Designing an antibody Fv against a thioredoxin-like domain

The target is a thioredoxin-like fold domain-containing protein from an Oscillospiraceae bacterium.

Target sequence: MKKLKVFILKNCPYCIRAIAYINELVKENSAYADIEVEYIDERKDSAIADKYDYFYVPSFYIEEKKVFEGAIDKDGVRKILDKFI

Starting Fv: VH: EVQLQESGPSLVKPSQTLSLTCSVTGDSASDIDLSWIRKFPGNKLEYMGYIYVSGNTRYHPSLKSRISITRDTSKNQYYLQLNSVTTEDTATYYCASWDLDVWGAGTTVTVSS VL: DIVLTQSPATLSVTPGDSVSLSCRASQSVYKYLHWYQQKSHESPRLLIKYASELESGIPSRFSGSGSGTDFTLSINSVETEDFGMYFCQQAAARPPTFGGGTKLEIK

Folding the sequences together gives this model.
Amino acid sequence: MKKLKVFILKNCPYCIRAIAYINELVKENSAYADIEVEYIDERKDSAIADKYDYFYVPSFYIEEKKVFEGAIDKDGVRKILDKFI
Amino acid sequence: EVQLQESGPSLVKPSQTLSLTCSVTGDSASDIDLSWIRKFPGNKLEYMGYIYVSGNTRYHPSLKSRISITRDTSKNQYYLQLNSVTTEDTATYYCASWDLDVWGAGTTVTVSS
Amino acid sequence: DIVLTQSPATLSVTPGDSVSLSCRASQSVYKYLHWYQQKSHESPRLLIKYASELESGIPSRFSGSGSGTDFTLSINSVETEDFGMYFCQQAAARPPTFGGGTKLEIK
């Protein structure tokens, strides 16, 4: 099953918001409920994060390919989740 | 309290490698996450990249192929290397704490033939 | 990335004048906007954190306001030591970005 990887920093405001948008969207639309989301903190999980080439957080990956990087709104997150349905 | 100071050449020829050192002094000097920032003529600031205490680095995409940030924990020194410079790399270079609370005084580097 | 646009580019005033400097973000940075002062040959000096929180040691004639996309740095009764460059920096998205600066100069 495809997973969504989201690279974050714990205290980054746009990262905090991206996580909230994912939670809201999953609650609003059951089509997203089966998406597996893995959050990777670039400082705490550095051994994993070092394998990925990004600069801005949040960064979104599907099957080892970056699909979005940087400040994102709820509509942007919805478009990413739509890739799984 | 932490203090930062940049050092290195003030003049570098095009196509050469720019190498700068940030010396860190004060309490807990070896325990900081450190950033490199540069200010171009005309006052534009660019966040070039950073290094965590763990040694992990992130680089601005426009610089990724040419930049290296490293550290020597035994000397409390951090290093910036920028390869294949052009006149567009002329700037004042700063090291700063990761959260930008503390900055070095800056060092001006001119890239000119 | 988030673009910060500062205006005016240059502001010429006489000491004693009160002034306002503008910073506009291309997308919301909420309250995560900081202001710096930079004088010639000096490092940037943090003045205001989180849009309105005055940093320790900064004179009370400096104040900040705004949220979202529109922010203002105000200097009440400019003193001769206040001339120099002023930058805004956003901290809502990582890594931070900076405005192009406003030069405060003597008339």

Numbering is sequential along each chain. Binder residues are marked VH or VL, and unmarked residues belong to the target. The site includes helical residues around Pro13, Tyr14 and Arg17 and between Ser46 and Asp50, with loops carrying Leu9, Asn11, Glu42, Arg43 and Tyr52 through Val57. Every structure and binding verdict here is computed, not measured. Each design is built from and compared with the running best, initially the starting Fv.

1. VH R58M with VL S28V: probably a much worse binder. In CDR-H2, VH Arg58 hydrogen-bonds to the backbone of Ala49, Tyr52 and Tyr54 and lies against Tyr54 and Phe55. VL Ser28 bonds to Tyr14 through its backbone. The variant cannot be placed reliably. Methionine cannot donate arginine's hydrogen bonds, a plausible cause, though neither swap is tested alone.

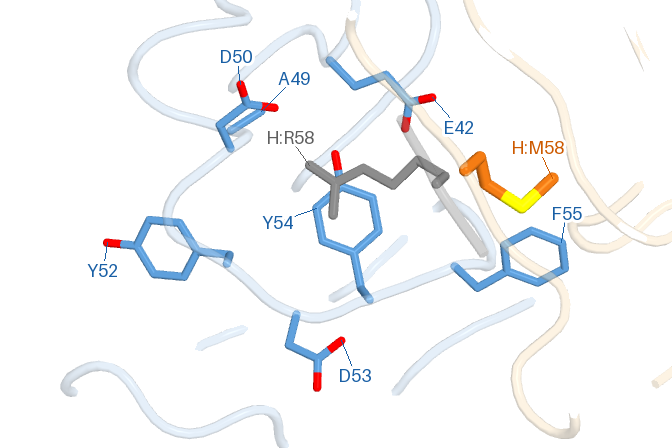
VH R58M overlaid on the earlier pose near Ala49, Tyr52, Tyr54 and Phe55, with the old side chain gray, the new one orange and target residues blue. Here and below, any dashes link polar atoms that lie close in one sampled model; a bond that most other predictions lack is treated as absent in the text.

2. If VH N56L/VL Y30F is introduced, the predicted verdict is improvement. VH Leu56 gives up asparagine's hydrogen bond to the Ser46 backbone but covers Ser46, Ala49 and Asp50, while VH Ser54 gains a bond to Ser46. VL Phe30 loses the hydroxyl bond to Arg17 and adds contact with Pro13. Broader nonpolar contact may outweigh the lost bonds. Both swaps are carried forward.

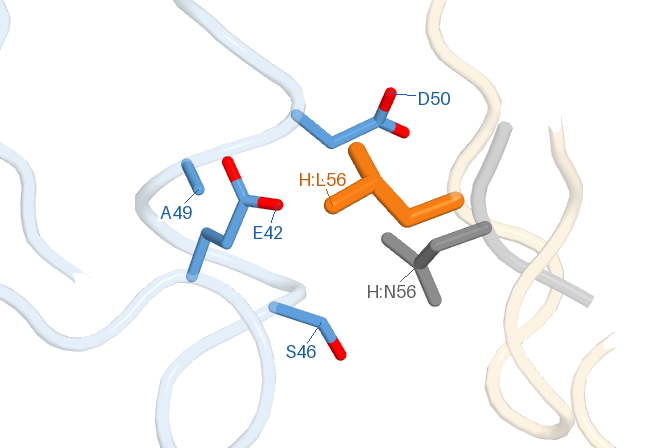
VH N56L beside Glu42, Ser46, Ala49 and Asp50.

3. One would expect the VH Y52W variant to bind more tightly than the running best. Like tyrosine, the indole hydrogen-bonds to Glu42 and rests against Glu42 and Arg43, but it also reaches Leu9. VH Arg58 gains a salt bridge to Glu42, so the benefit may be indirect. The swap is kept.

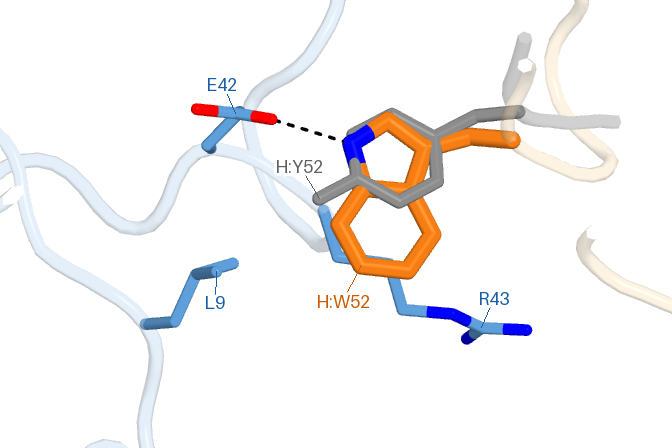
VH Y52W beside Leu9, Glu42 and Arg43.

4. With VH R58L and VL Q27Y/F30Y/A92P, the modelled complex seems far more loosely bound. No dependable pose emerges. Leucine cannot supply VH Arg58's salt bridge or hydrogen bonds, and proline lacks the amide hydrogen that VL Ala92 may use in its backbone bond with Tyr14. VL Gln27 only grazed the target, while VL Phe30 met Tyr14 and Arg17. The blame cannot be divided.

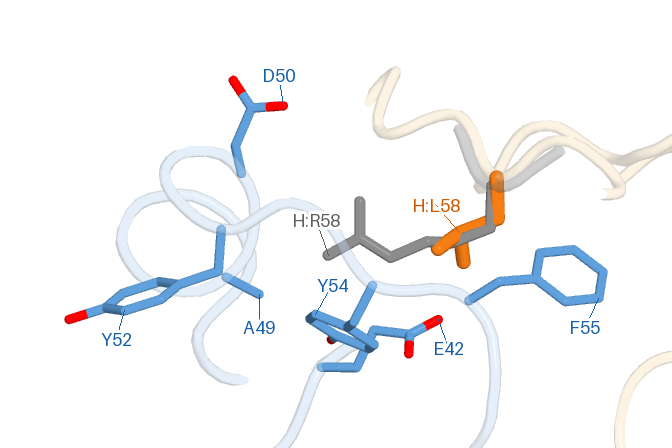
VH R58L beside Glu42, Ala49, Tyr52, Tyr54 and Phe55.

5. According to the prediction, VH W98F with VL S28Y/F30Y/A93L makes the binder better at holding the target. VL Leu93 settles against Tyr14 and Ala71, which alanine only brushed. VL Tyr30 meets Pro13 and Tyr14, VL Tyr28 retains the backbone bond to Tyr14, and VH Phe98 still touches Leu9. The Glu42 salt bridge passes from VH Arg58 to VL Arg94, which also engages Phe55. Fuller coverage of Tyr14 may help, but no swap is isolated. All four are kept.

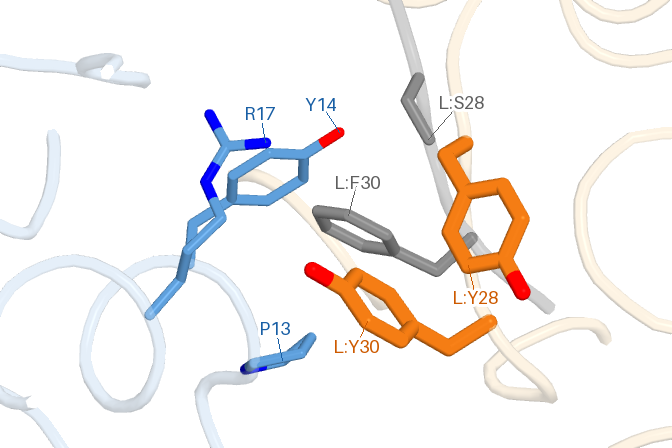
VL S28Y/F30Y beside Pro13, Tyr14 and Arg17.

6. VH L56H: probably a worse binder. Histidine gains a hydrogen bond to Asp50 and stays against Ser46, but loses leucine's contacts with Glu42 and Ala49. This helical patch appears to value nonpolar coverage above an extra polar bond, so leucine stays.

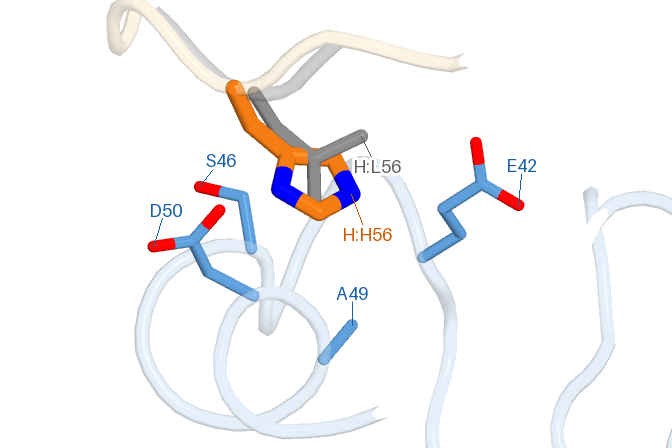
VH L56H beside Glu42, Ser46, Ala49 and Asp50.

7. If VH R58I/Y59I/F98L and VL Y32P are introduced, the predicted verdict is severe impairment. VH Ile58 touches only Phe55, leaving arginine's backbone partners behind. VH Leu98 loses Leu9, and VL Pro32 keeps Pro13 but not Asn11. VH position 59 remains marginal. Several losses coincide, and a new bond from VL Tyr30 to Arg17 evidently does not compensate.

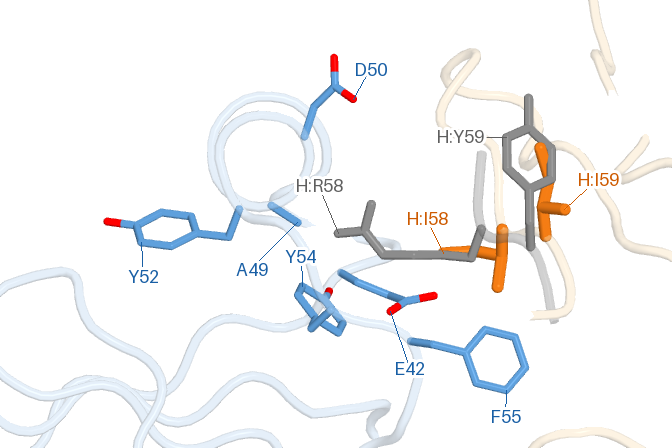
VH R58I/Y59I near Ala49, Tyr52, Tyr54 and Phe55.

8. One would expect the VH D33Y variant to bind much more weakly than the running best. In CDR-H1, aspartate forms a salt bridge with Arg43, whereas tyrosine merely leans against it. VH Phe98 also loses Leu9. This single swap suggests that Arg43 needs an opposite charge more than an aromatic neighbour.

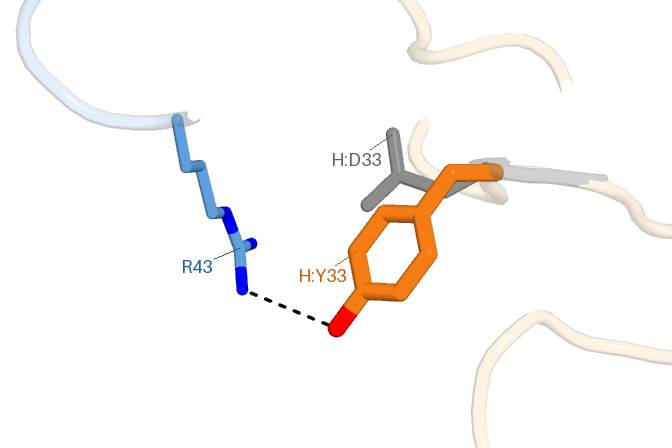
VH D33Y beside Arg43.

9. With VH Y50N/VL P95W, the modelled complex seems far more loosely bound. The shorter asparagine loses VH Tyr50's hydrogen bond to Glu42, and VH Trp52 loses its own bond there, along with its Leu9 contact. VL Trp95 touches Phe55 as proline did and adds a bond to its backbone. Disruption around Glu42 may dominate, although VH Arg58 regains its salt bridge.

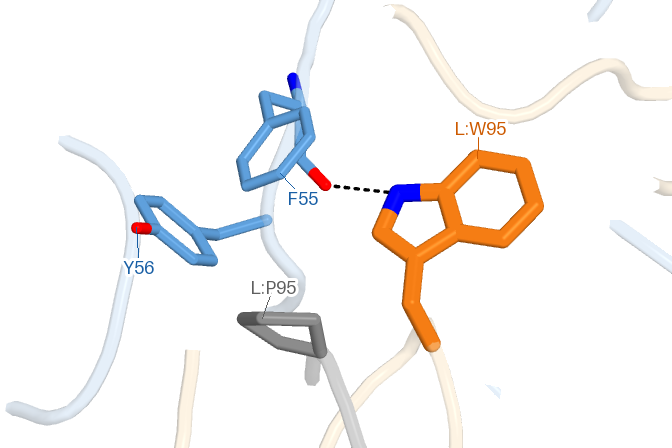
VL P95W beside Phe55 and Tyr56.

10. According to the prediction, VH Y50R/F98P makes the binder much worse at holding the target. The swaps remove the hydroxyl bonded to Glu42 and the ring against Leu9, and no convincing placement is found. Arginine might pair with Glu42 in principle, but it would add positive charge near two other binder arginines, while proline could distort CDR-H3.

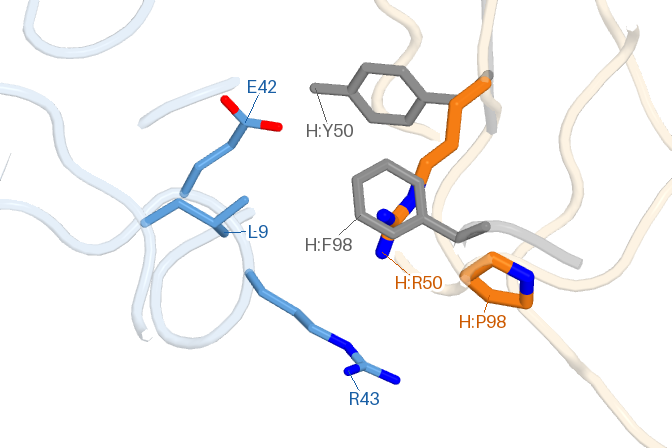
VH Y50R/F98P overlaid on the earlier pose near Leu9, Glu42 and Arg43.

11. VH R58M with VL Y28L/L93T/R94K: probably a much worse binder. The binding geometry becomes uncertain. Both arginines that grip the loop around Phe55 are replaced, as are two residues contacting Tyr14. Lysine preserves VL Arg94's charge but not its flat, multiply bonding guanidinium group. With four swaps, lysine's own effect is unknown.

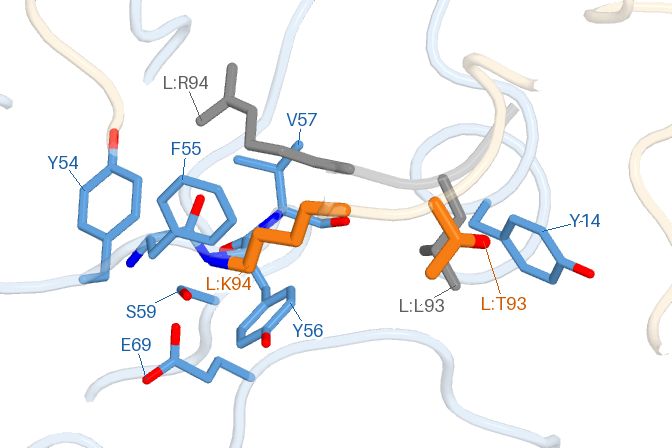
VL L93T/R94K overlaid on the earlier pose near Tyr14, Phe55, Tyr56 and Val57.

12. If VL R94W is introduced, the predicted verdict is severe impairment. In CDR-L3, arginine pairs with Glu42, bonds to the Phe55 backbone and lies against that residue. With tryptophan the Fv adopts a different pose, where this position makes only a backbone bond with Asn11. The arginine seems to help set the binder's orientation.

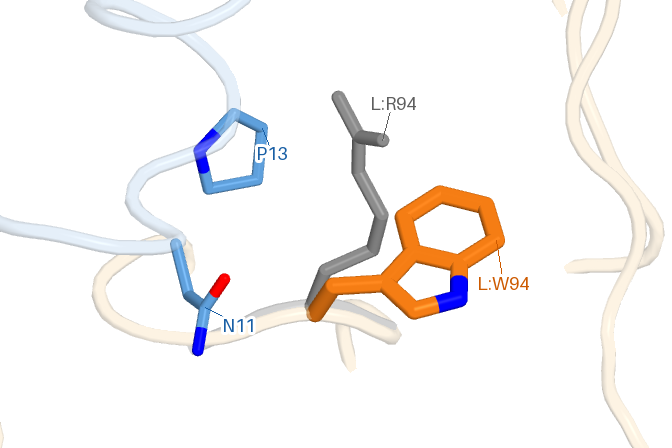
VL R94W near Asn11 and Pro13, with the old binder overlaid on the new pose.

13. One would expect the VH W52S variant to bind more tightly than the running best. Serine gives up tryptophan's contacts with Leu9, Glu42 and Arg43 and just grazes Ser46. Meanwhile VH Arg58 recovers its Glu42 salt bridge, VH Phe98 reaches Arg43, and VL Ala92 meets Pro13. The same bridge appeared in design 3, so this position may matter mainly through how its neighbours settle. Serine is carried forward.

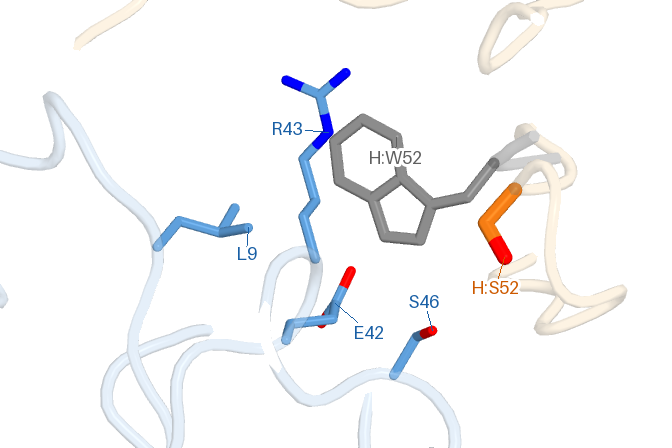
VH W52S near Leu9, Glu42, Arg43 and Ser46.

14. With VL R94Y, the modelled complex seems far more loosely bound. No trustworthy pose is obtained. Tyrosine can donate a hydrogen bond but cannot form a salt bridge with Glu42. Together with design 12, this suggests that aromatic bulk cannot replace arginine's charge and reach.

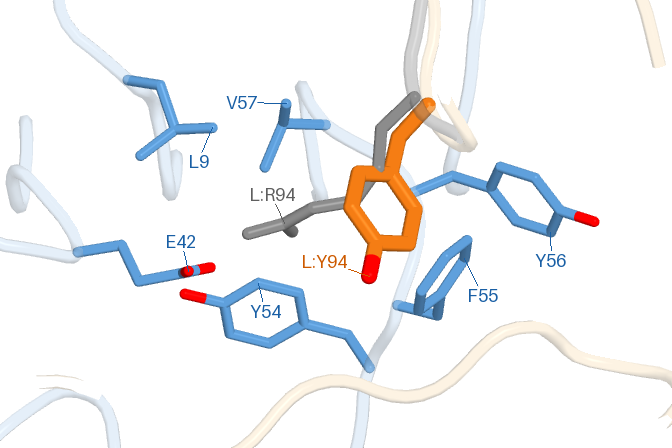
VL R94Y overlaid on the earlier pose near Glu42, Phe55 and Val57.

15. According to the prediction, VL A92T makes the binder much worse at holding the target. Threonine keeps alanine's contact with Pro13 and adds Tyr14, while VL Tyr30 leaves Tyr14 and bonds to Arg17. A branched side chain may crowd this corner, but the contacts do not explain so large a drop.

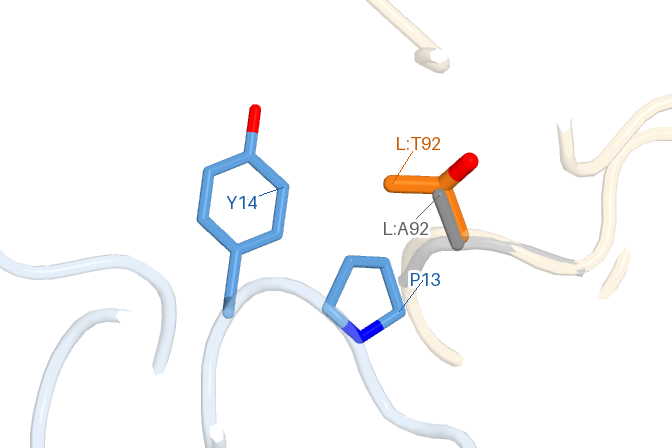
VL A92T beside Pro13 and Tyr14.

16. VL Y32V: probably a worse binder. In CDR-L1, tyrosine spans Asn11 and Pro13, whereas valine reaches only Pro13, as proline did in design 7. The long aromatic side chain seems necessary to cover both.

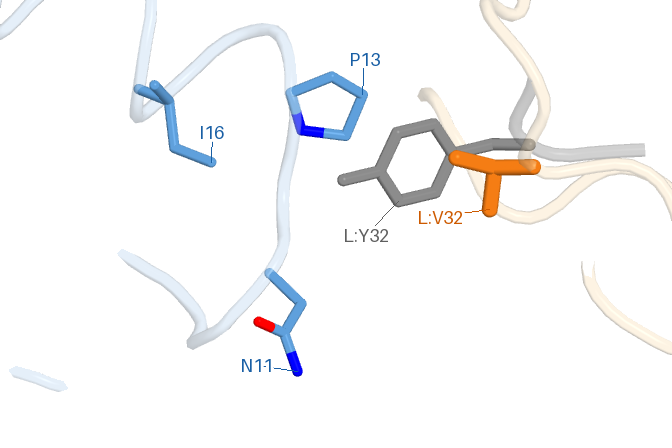
VL Y32V near Asn11, Pro13 and Ile16.

17. If VL Y30M is introduced, the predicted verdict is impairment. Methionine still touches Pro13 and Tyr14, but VL Tyr32 loses Asn11 and VL Ala92 loses Pro13. A rigid ring may support these neighbours better than a flexible chain does.

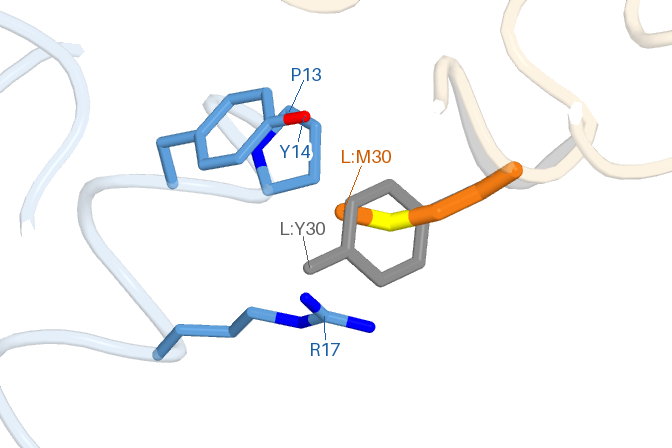
VL Y30M near Pro13, Tyr14 and Arg17.

Design 13 is the overall best, with a confidently modelled interface and far better predicted binding than the start. It carries VH Y52S/N56L/W98F and VL S28Y/A93L, with VL position 30 back at tyrosine.

Final Fv: VH: EVQLQESGPSLVKPSQTLSLTCSVTGDSASDIDLSWIRKFPGNKLEYMGYISVSGLTRYHPSLKSRISITRDTSKNQYYLQLNSVTTEDTATYYCASFDLDVWGAGTTVTVSS VL: DIVLTQSPATLSVTPGDSVSLSCRASQYVYKYLHWYQQKSHESPRLLIKYASELESGIPSRFSGSGSGTDFTLSINSVETEDFGMYFCQQAALRPPTFGGGTKLEIK

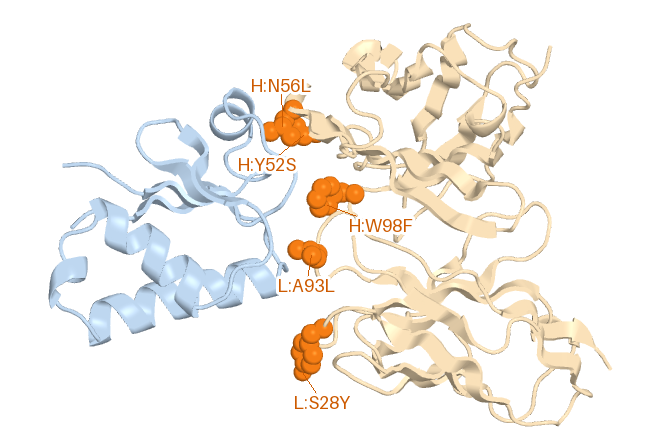
The final complex, with the target pale blue, the binder pale orange and side chains that differ from the start as orange spheres.

What does this target want? The predictions favor a polar core: VL Arg94 and VH Arg58 pairing with Glu42 and bonding to the backbone in and near the Phe55 loop, VH Tyr50 donating to Glu42, and VH Asp33 answering Arg43. Single swaps support VL Arg94 and VH Asp33, while the case for VH Arg58 and VH Tyr50 rests on combined swaps.

Around this core, the predictions favor leucine at VH 56 over the Ser46 to Asp50 patch, aromatics at VL 30 and VL 32 along Asn11, Pro13 and Tyr14, and a small alanine at VL 92. VL Leu93 against Tyr14 and VH Phe98 against Leu9 fit well, though neither is tested alone. VH 52 needs no large ring. Avoid trading charged anchors for neutral bulk, shortening VL 32, branching VL 92, or giving up nonpolar coverage at VH 56 for one more hydrogen bond.